# Editing a minibinder for a tetratricopeptide repeat protein

The starting design is an 80-residue minibinder, two helices joined by a loop, set against a largely helical tetratricopeptide repeat protein from Planctomycetaceae. All structures and outcomes here are computed, and none has been tested by experiment.

Target: MTRREKLQQMLQDSPEDTFLLYGMAMDYASSQEWEPALATFDQVLSVDPGYVAAYFQKGQILARMDRIDDARSVLSEGIEVGRKVGEDHAVGEMTDFLQSL

Starting binder: MEEEEEEERAARRIRSRRRRRRIMRELALDLIPLFPRIDPGSAVTQRVRKEAREKLADVERESRAVEAEERFFRRRRERD

Computed backbone of the complex, before any changes:
Amino acid sequence: MTRREKLQQMLQDSPEDTFLLYGMAMDYASSQEWEPALATFDQVLSVDPGYVAAYFQKGQILARMDRIDDARSVLSEGIEVGRKVGEDHAVGEMTDFLQSL
Amino acid sequence: MEEEEEEERAARRIRSRRRRRRIMRELALDLIPLFPRIDPGSAVTQRVRKEAREKLADVERESRAVEAEERFFRRRRERD
């Protein structure tokens, strides 16, 4: 079974498991399937709006797609969420990346 | 007759749980290197890798519990 097939099968039984959803989104990204990756990160955020890693990954993907204004928007949202949940290192990383755009 | 059906249902549940644990273990191992390759050194990525390792530890802990359960059901089938 491929990594994607394993993720699909496990998500049938646990459709809101954020680890599995995050892994699926990263699998899409590793294959440069940007739109499915973004949609799957949105699923992560629908389950857990405080999943700071998902904001960072979306911002990086959007930047690779040359959607810079969208990347800035999602990174700004992730920075705000990261401050609320106390993820100071992630806030710093996202701030540095946002400034490089 | 009903005992045999119950034992077969229990065996199917054990096989299903074993298969799911194997798949989760394989996924955790598959995903750990993927995260560093896409965003190596990120503190955000390191947290997700830690979660993957925790999933592996959970699978191993559950595997021991299920092996003890399998020994129990095997002994019952051997006592005809």

The binder's first helix lays I23, M24, L27 and L31 along a surface that includes target K6, L7, M10 and F19. In the loop, L34, F35 and I38 gather around target M26. The second helix rests V44 on target A53 and F56, and V48 on target Y22.

Below, target residues are always marked as such, and all others are the binder's. Each candidate is made from and compared with the reference, the best design so far.

## Candidate 1

Can I23R, D30N and D39W together be regarded as beneficial for engaging the target?

Prediction: No, they are detrimental. In the reference, I23 lies against target K6 and M10, D30 forms a salt bridge with target K6, and D39 hydrogen-bonds to target Q60. The edits put all these contacts at risk, but the candidate cannot be placed reliably, so the cause stays open.

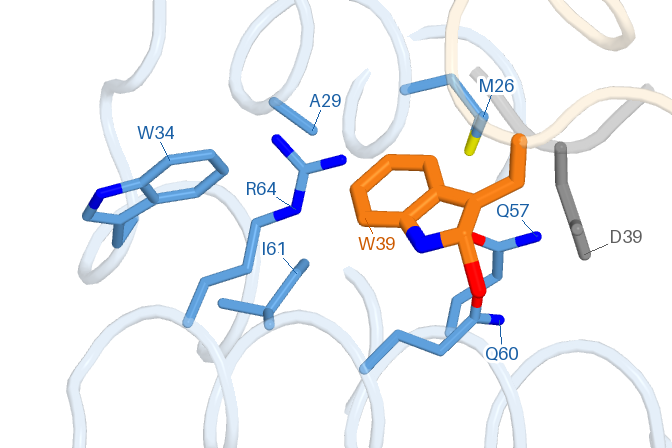
D39W near target Q57, Q60 and R64, with the old side chain gray, the new one orange and target residues blue. Only one of the repeated predictions is pictured each time, with dashes for its possible hydrogen bonds; the text follows the consensus of the predictions, so the two can differ.

## Candidate 2

How do L34F, I38Y and V48F affect the thermodynamic favourability of binding?

Prediction: It goes up greatly. In the loop, F34 keeps target M26 and adds target R3 and S30. Y38 leaves target M26 to hydrogen-bond with target Q57 and lean on target Q60 and R64. On the second helix, F48 reaches beyond target Y22 to target F19, G23 and M26.

The rings probably fill space that the smaller side chains leave empty, though no single edit can take the credit. This candidate becomes the reference.

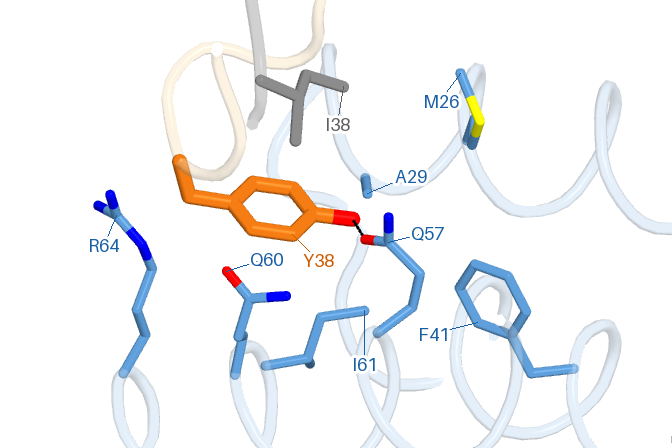
I38Y among target M26, Q57, Q60 and R64.

## Candidate 3

Do M24Y, L29K and A43P sacrifice binding strength?

Prediction: Yes, a great deal. In the reference, M24 touches target M10, L29 has no lasting partner, and the A43 backbone hydrogen-bonds to target E93. No dependable pose emerges. A bulky ring at 24 and a proline at 43 are both plausible causes.

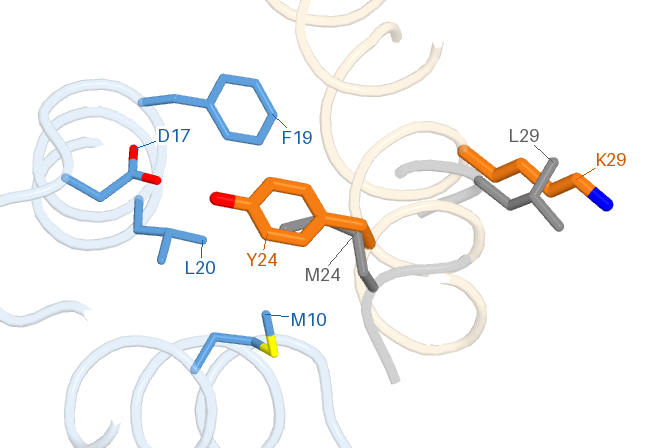
M24Y and L29K, shown with target M10, F19 and L20.

## Candidate 4

Does F48L make the binder stickier to the target?

Prediction: No, less sticky. Leucine keeps target Y22 but misses target F19, G23 and M26, and Y38 loses its hydrogen bond to target Q57. Hydrophobicity alone seems insufficient where a broad ring can span the patch.

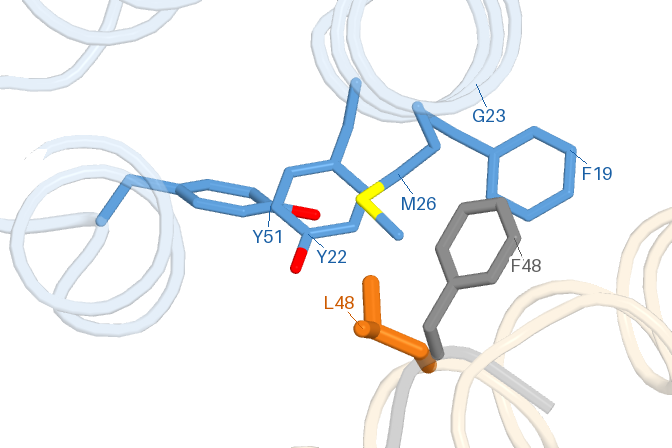
F48L beside target F19, Y22, G23 and M26.

## Candidate 5

Do L31Q, Y38W and R47K make this a better binder?

Prediction: No, a much worse one. Polar Q31 gives up leucine's packing against target R3 and F19. W38 touches only target Q60, without tyrosine's hydrogen bond to target Q57. K47 preserves the salt bridge to target E87, so the other two edits are likelier causes.

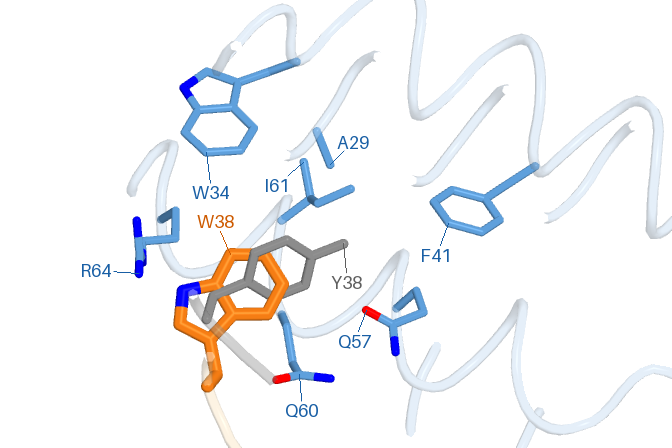
Y38W near target Q57, Q60 and R64.

## Candidate 6

Can E26Q be regarded as beneficial for engaging the target?

Prediction: Yes, it is beneficial. This first-helix position still lies against target K6 but loses the salt bridge to it, while Y38 gains contact with target W34. Since D30 also pairs with that lysine, the charge at 26 may be dispensable, although the contacts do not clearly explain the gain. E26Q joins the reference.

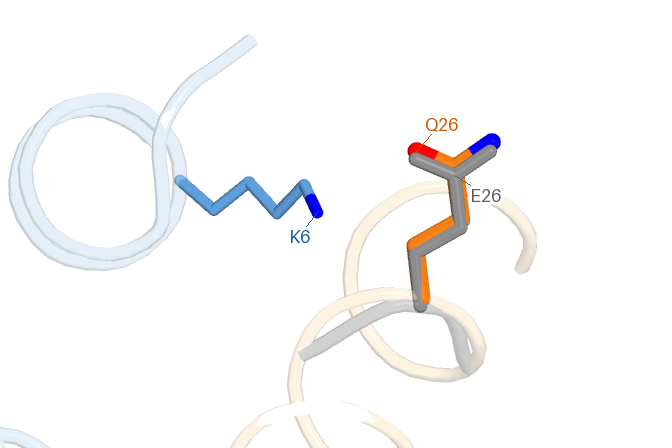
E26Q beside target K6.

## Candidate 7

How does F48Q affect the favourability of binding?

Prediction: It goes down sharply. Glutamine keeps target Y22 and hydrogen-bonds to target Y51, but leaves target F19 and G23. The new polar contact apparently cannot repay the lost ring packing.

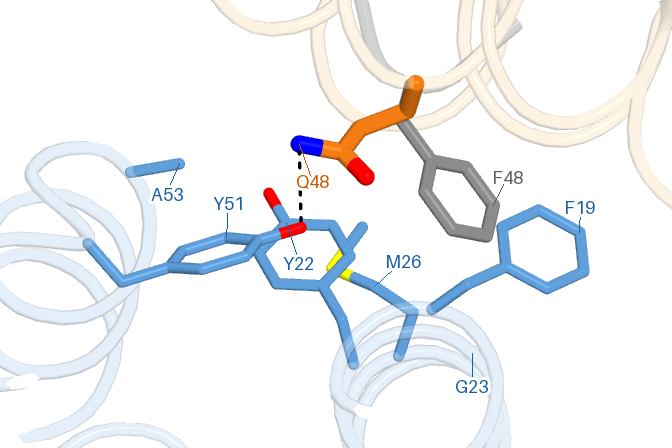
F48Q among target F19, Y22, G23 and Y51.

## Candidate 8

Do A43P, A65R and F72R cost binding strength?

Prediction: Yes, strength is lost. Proline, early in the second helix, touches target E93 but has no amide hydrogen to continue alanine's backbone bond to it. R47 also switches its salt bridge from target E87 to target D48. Positions 65 and 72 make no lasting contact before or after, so suspicion falls on A43P.

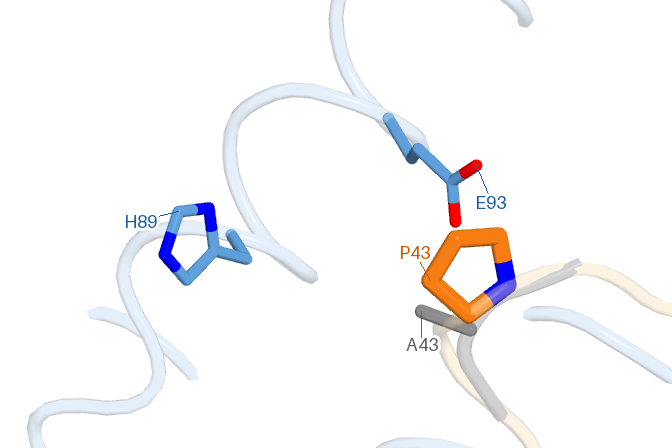
A43P beside target H89 and E93.

## Candidate 9

Does L27V make the binder stickier?

Prediction: No, less sticky. Valine still meets target K6 and L7, but L31 loses target R3 and Y38 loses target W34. The shorter, beta-branched residue is less suited to a helix and may shift how this one sits.

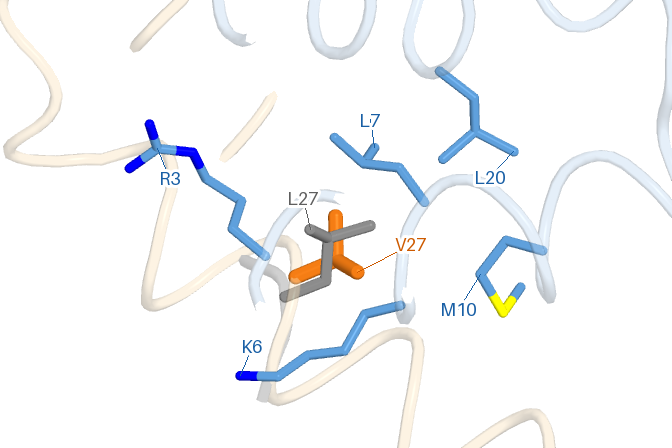
L27V near target R3, K6, L7 and M10.

## Candidate 10

Do M24Y, F48Q and D58E yield a better binder?

Prediction: No, a far worse one, with no trustworthy placement on the target. In the reference, M24 rests on target M10 and F19, F48 also covers target F19, and D58 has no steady partner. F48Q is already costly alone, and tyrosine at 24 may disturb the same patch further.

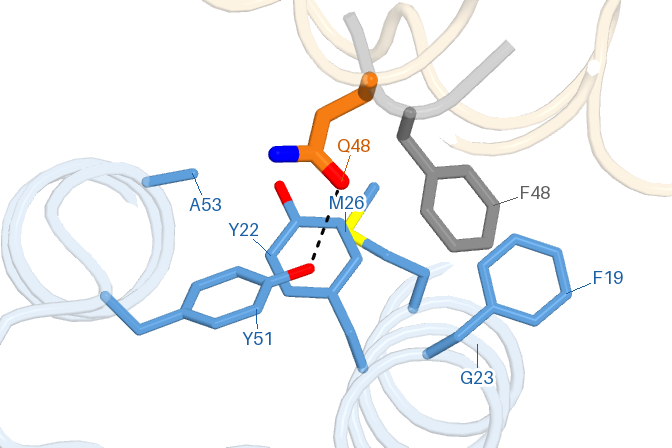
F48Q with target F19, Y22, G23 and Y51.

## Candidate 11

Can F34Y be considered beneficial for engaging the target?

Prediction: No, it is highly detrimental. F34 nestles among target R3, M26, D27 and S30, whereas tyrosine keeps only target S30, with a new hydrogen bond. Y38 also loses target A29 and W34, suggesting that accommodating the hydroxyl displaces the loop.

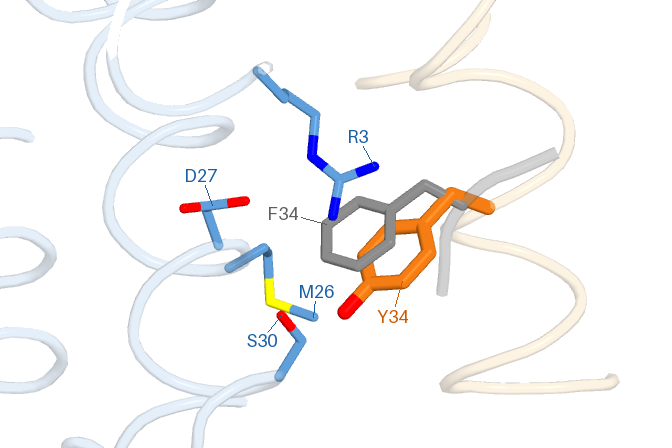
F34Y among target R3, M26, D27 and S30.

## Candidate 12

How does A43P alone affect the favourability of binding?

Prediction: It falls steeply. Proline lies against target H89 and E93, but the backbone hydrogen bond to the latter disappears, which probably accounts for the decline. The contacts do not settle why candidate 8, with the same edit, suffers less.

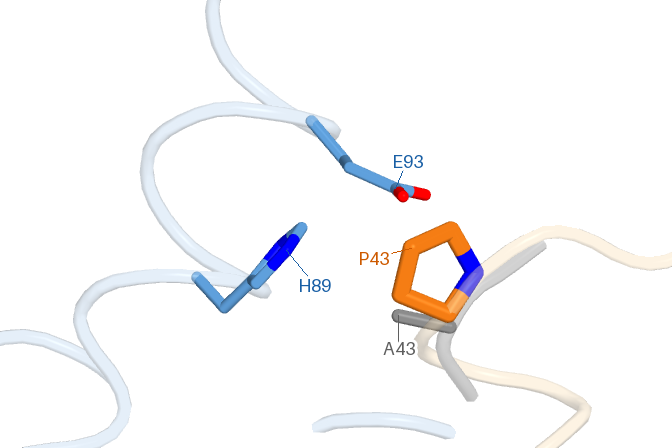
A43P with target H89 and E93.

## Candidate 13

Does E51K sacrifice binding strength?

Prediction: No, strength is roughly preserved. Glutamate and lysine both lean on target F19 from the second helix, presumably through their methylene groups, so charge seems to matter little here. The reference keeps E51.

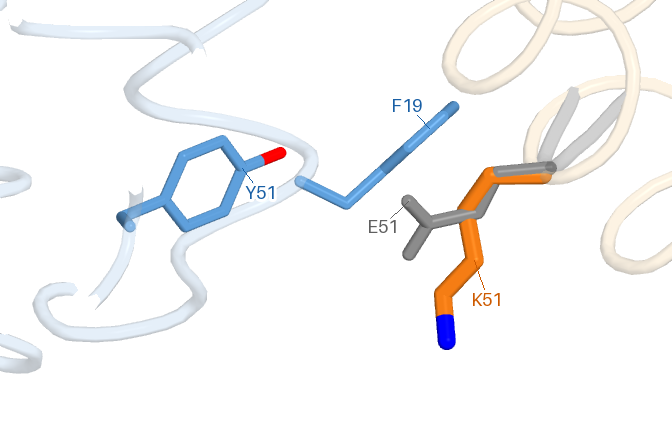
E51K near target F19 and Y51.

## Candidate 14

Do M1L, T45L and E60K make the binder stickier?

Prediction: No, far less sticky. Positions 1 and 60 have no steady target partner in either form. T45 grazes target Q57, whereas L45 grazes target M26. F34 loses target D27 and Y38 loses target Q60, so leucine may nudge the loop, but these changes hardly explain so large a drop.

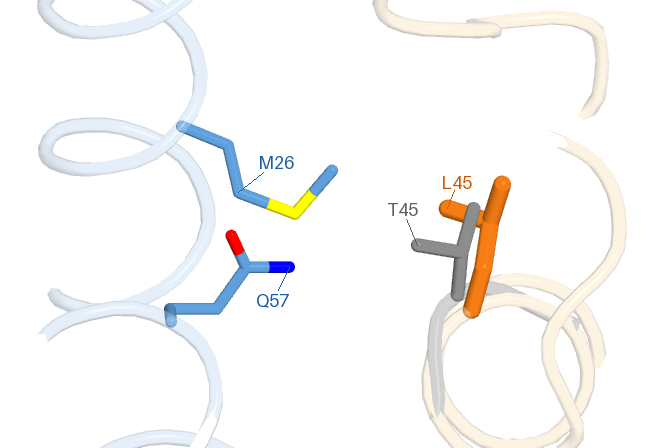
T45L near target M26 and Q57.

## Candidate 15

Does M24Y alone make this a better binder?

Prediction: No, a much worse one, again without a reliable pose. Flexible methionine fits against target M10 and F19, where a rigid, wider tyrosine may lack room. This edit could be enough to explain the uncertain placement of candidates 3 and 10.

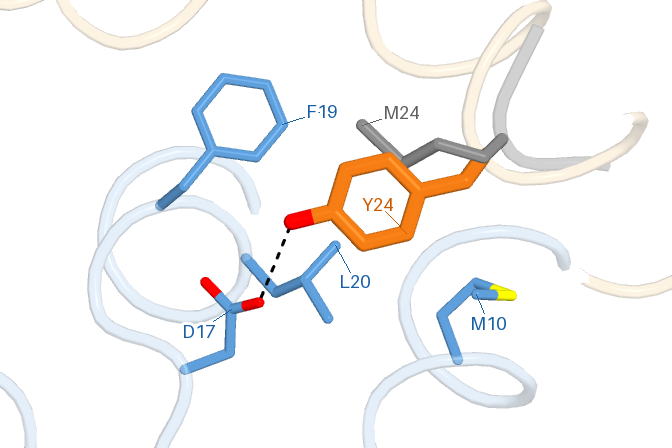
M24Y among target M10, D17, F19 and L20.

## Candidate 16

Are F34E, Y38H and E51M beneficial for engaging the target?

Prediction: No, they are strongly detrimental. E34 only brushes target R3, and H38 holds none of tyrosine's contacts around target Q57 and Q60. M51 keeps target F19 and adds target Y51, which seems small compensation for the loop's lost packing.

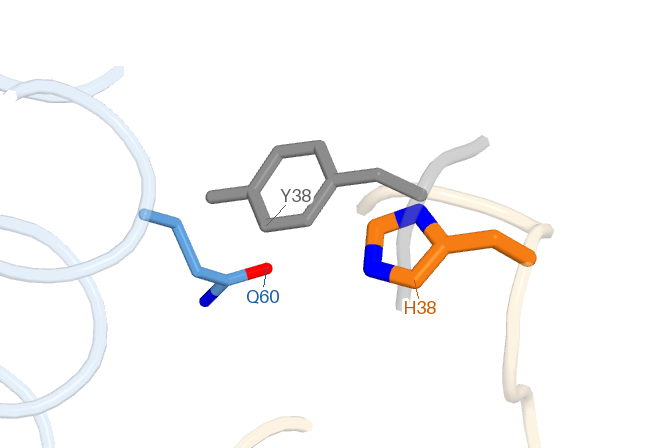
Y38H near target Q60, with the old binder laid onto the new pose.

## Candidate 17

How do M24L, R37E and F48Q affect the favourability of binding?

Prediction: It goes down greatly. L24 keeps target M10 but loses target F19, and E37 drops arginine's faint contact with target Q32. Q48 again trades target F19 and G23 for target Y51. That edit could suffice, so the other two cannot be judged separately.

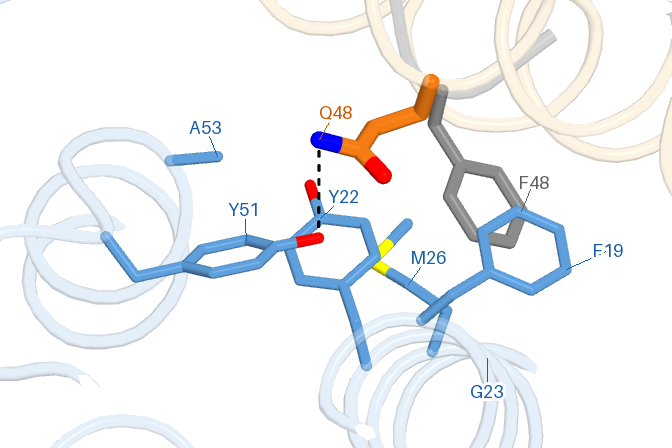
F48Q beside target F19, Y22, G23 and Y51.

## The final design

Candidate 6 is the best overall. It carries E26Q, L34F, I38Y and V48F, and its confidently modelled interface is predicted to be far better than the starting one.

Final binder: MEEEEEEERAARRIRSRRRRRRIMRQLALDLIPFFPRYDPGSAVTQRFRKEAREKLADVERESRAVEAEERFFRRRRERD

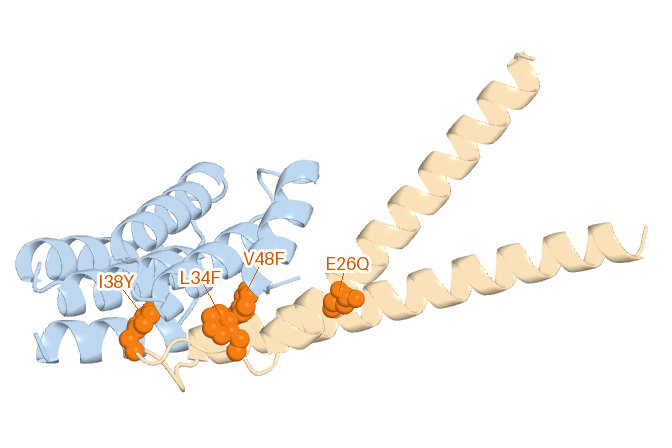
The final complex, with the target pale blue, the binder pale orange and the edited side chains as orange spheres.

## What this target wants

The predictions favour particular aromatic side chains, introduced here as a group: phenylalanine at 34 against target R3, M26, D27 and S30; tyrosine at 38, bonding to target Q57 and packing around target Q60; and phenylalanine at 48 over target F19, Y22 and G23.

On the first helix, they favour flexible methionine at 24, neutral glutamine at 26 and leucine at 27, flanked by hydrophobic I23 and L31. Position 43 does better with a backbone free to bond to target E93. The final design also keeps D30, D39 and R47 paired with target K6, Q60 and E87 respectively, and V44 against target A53 and F56, though none of these is tested alone. Position 51 tolerates a charge reversal.

The predictions argue against tyrosine at 24 or 34, valine at 27, proline at 43, and leucine or glutamine at 48. At both 34 and 48, they favour keeping broad ring packing over exchanging it for a new hydrogen bond.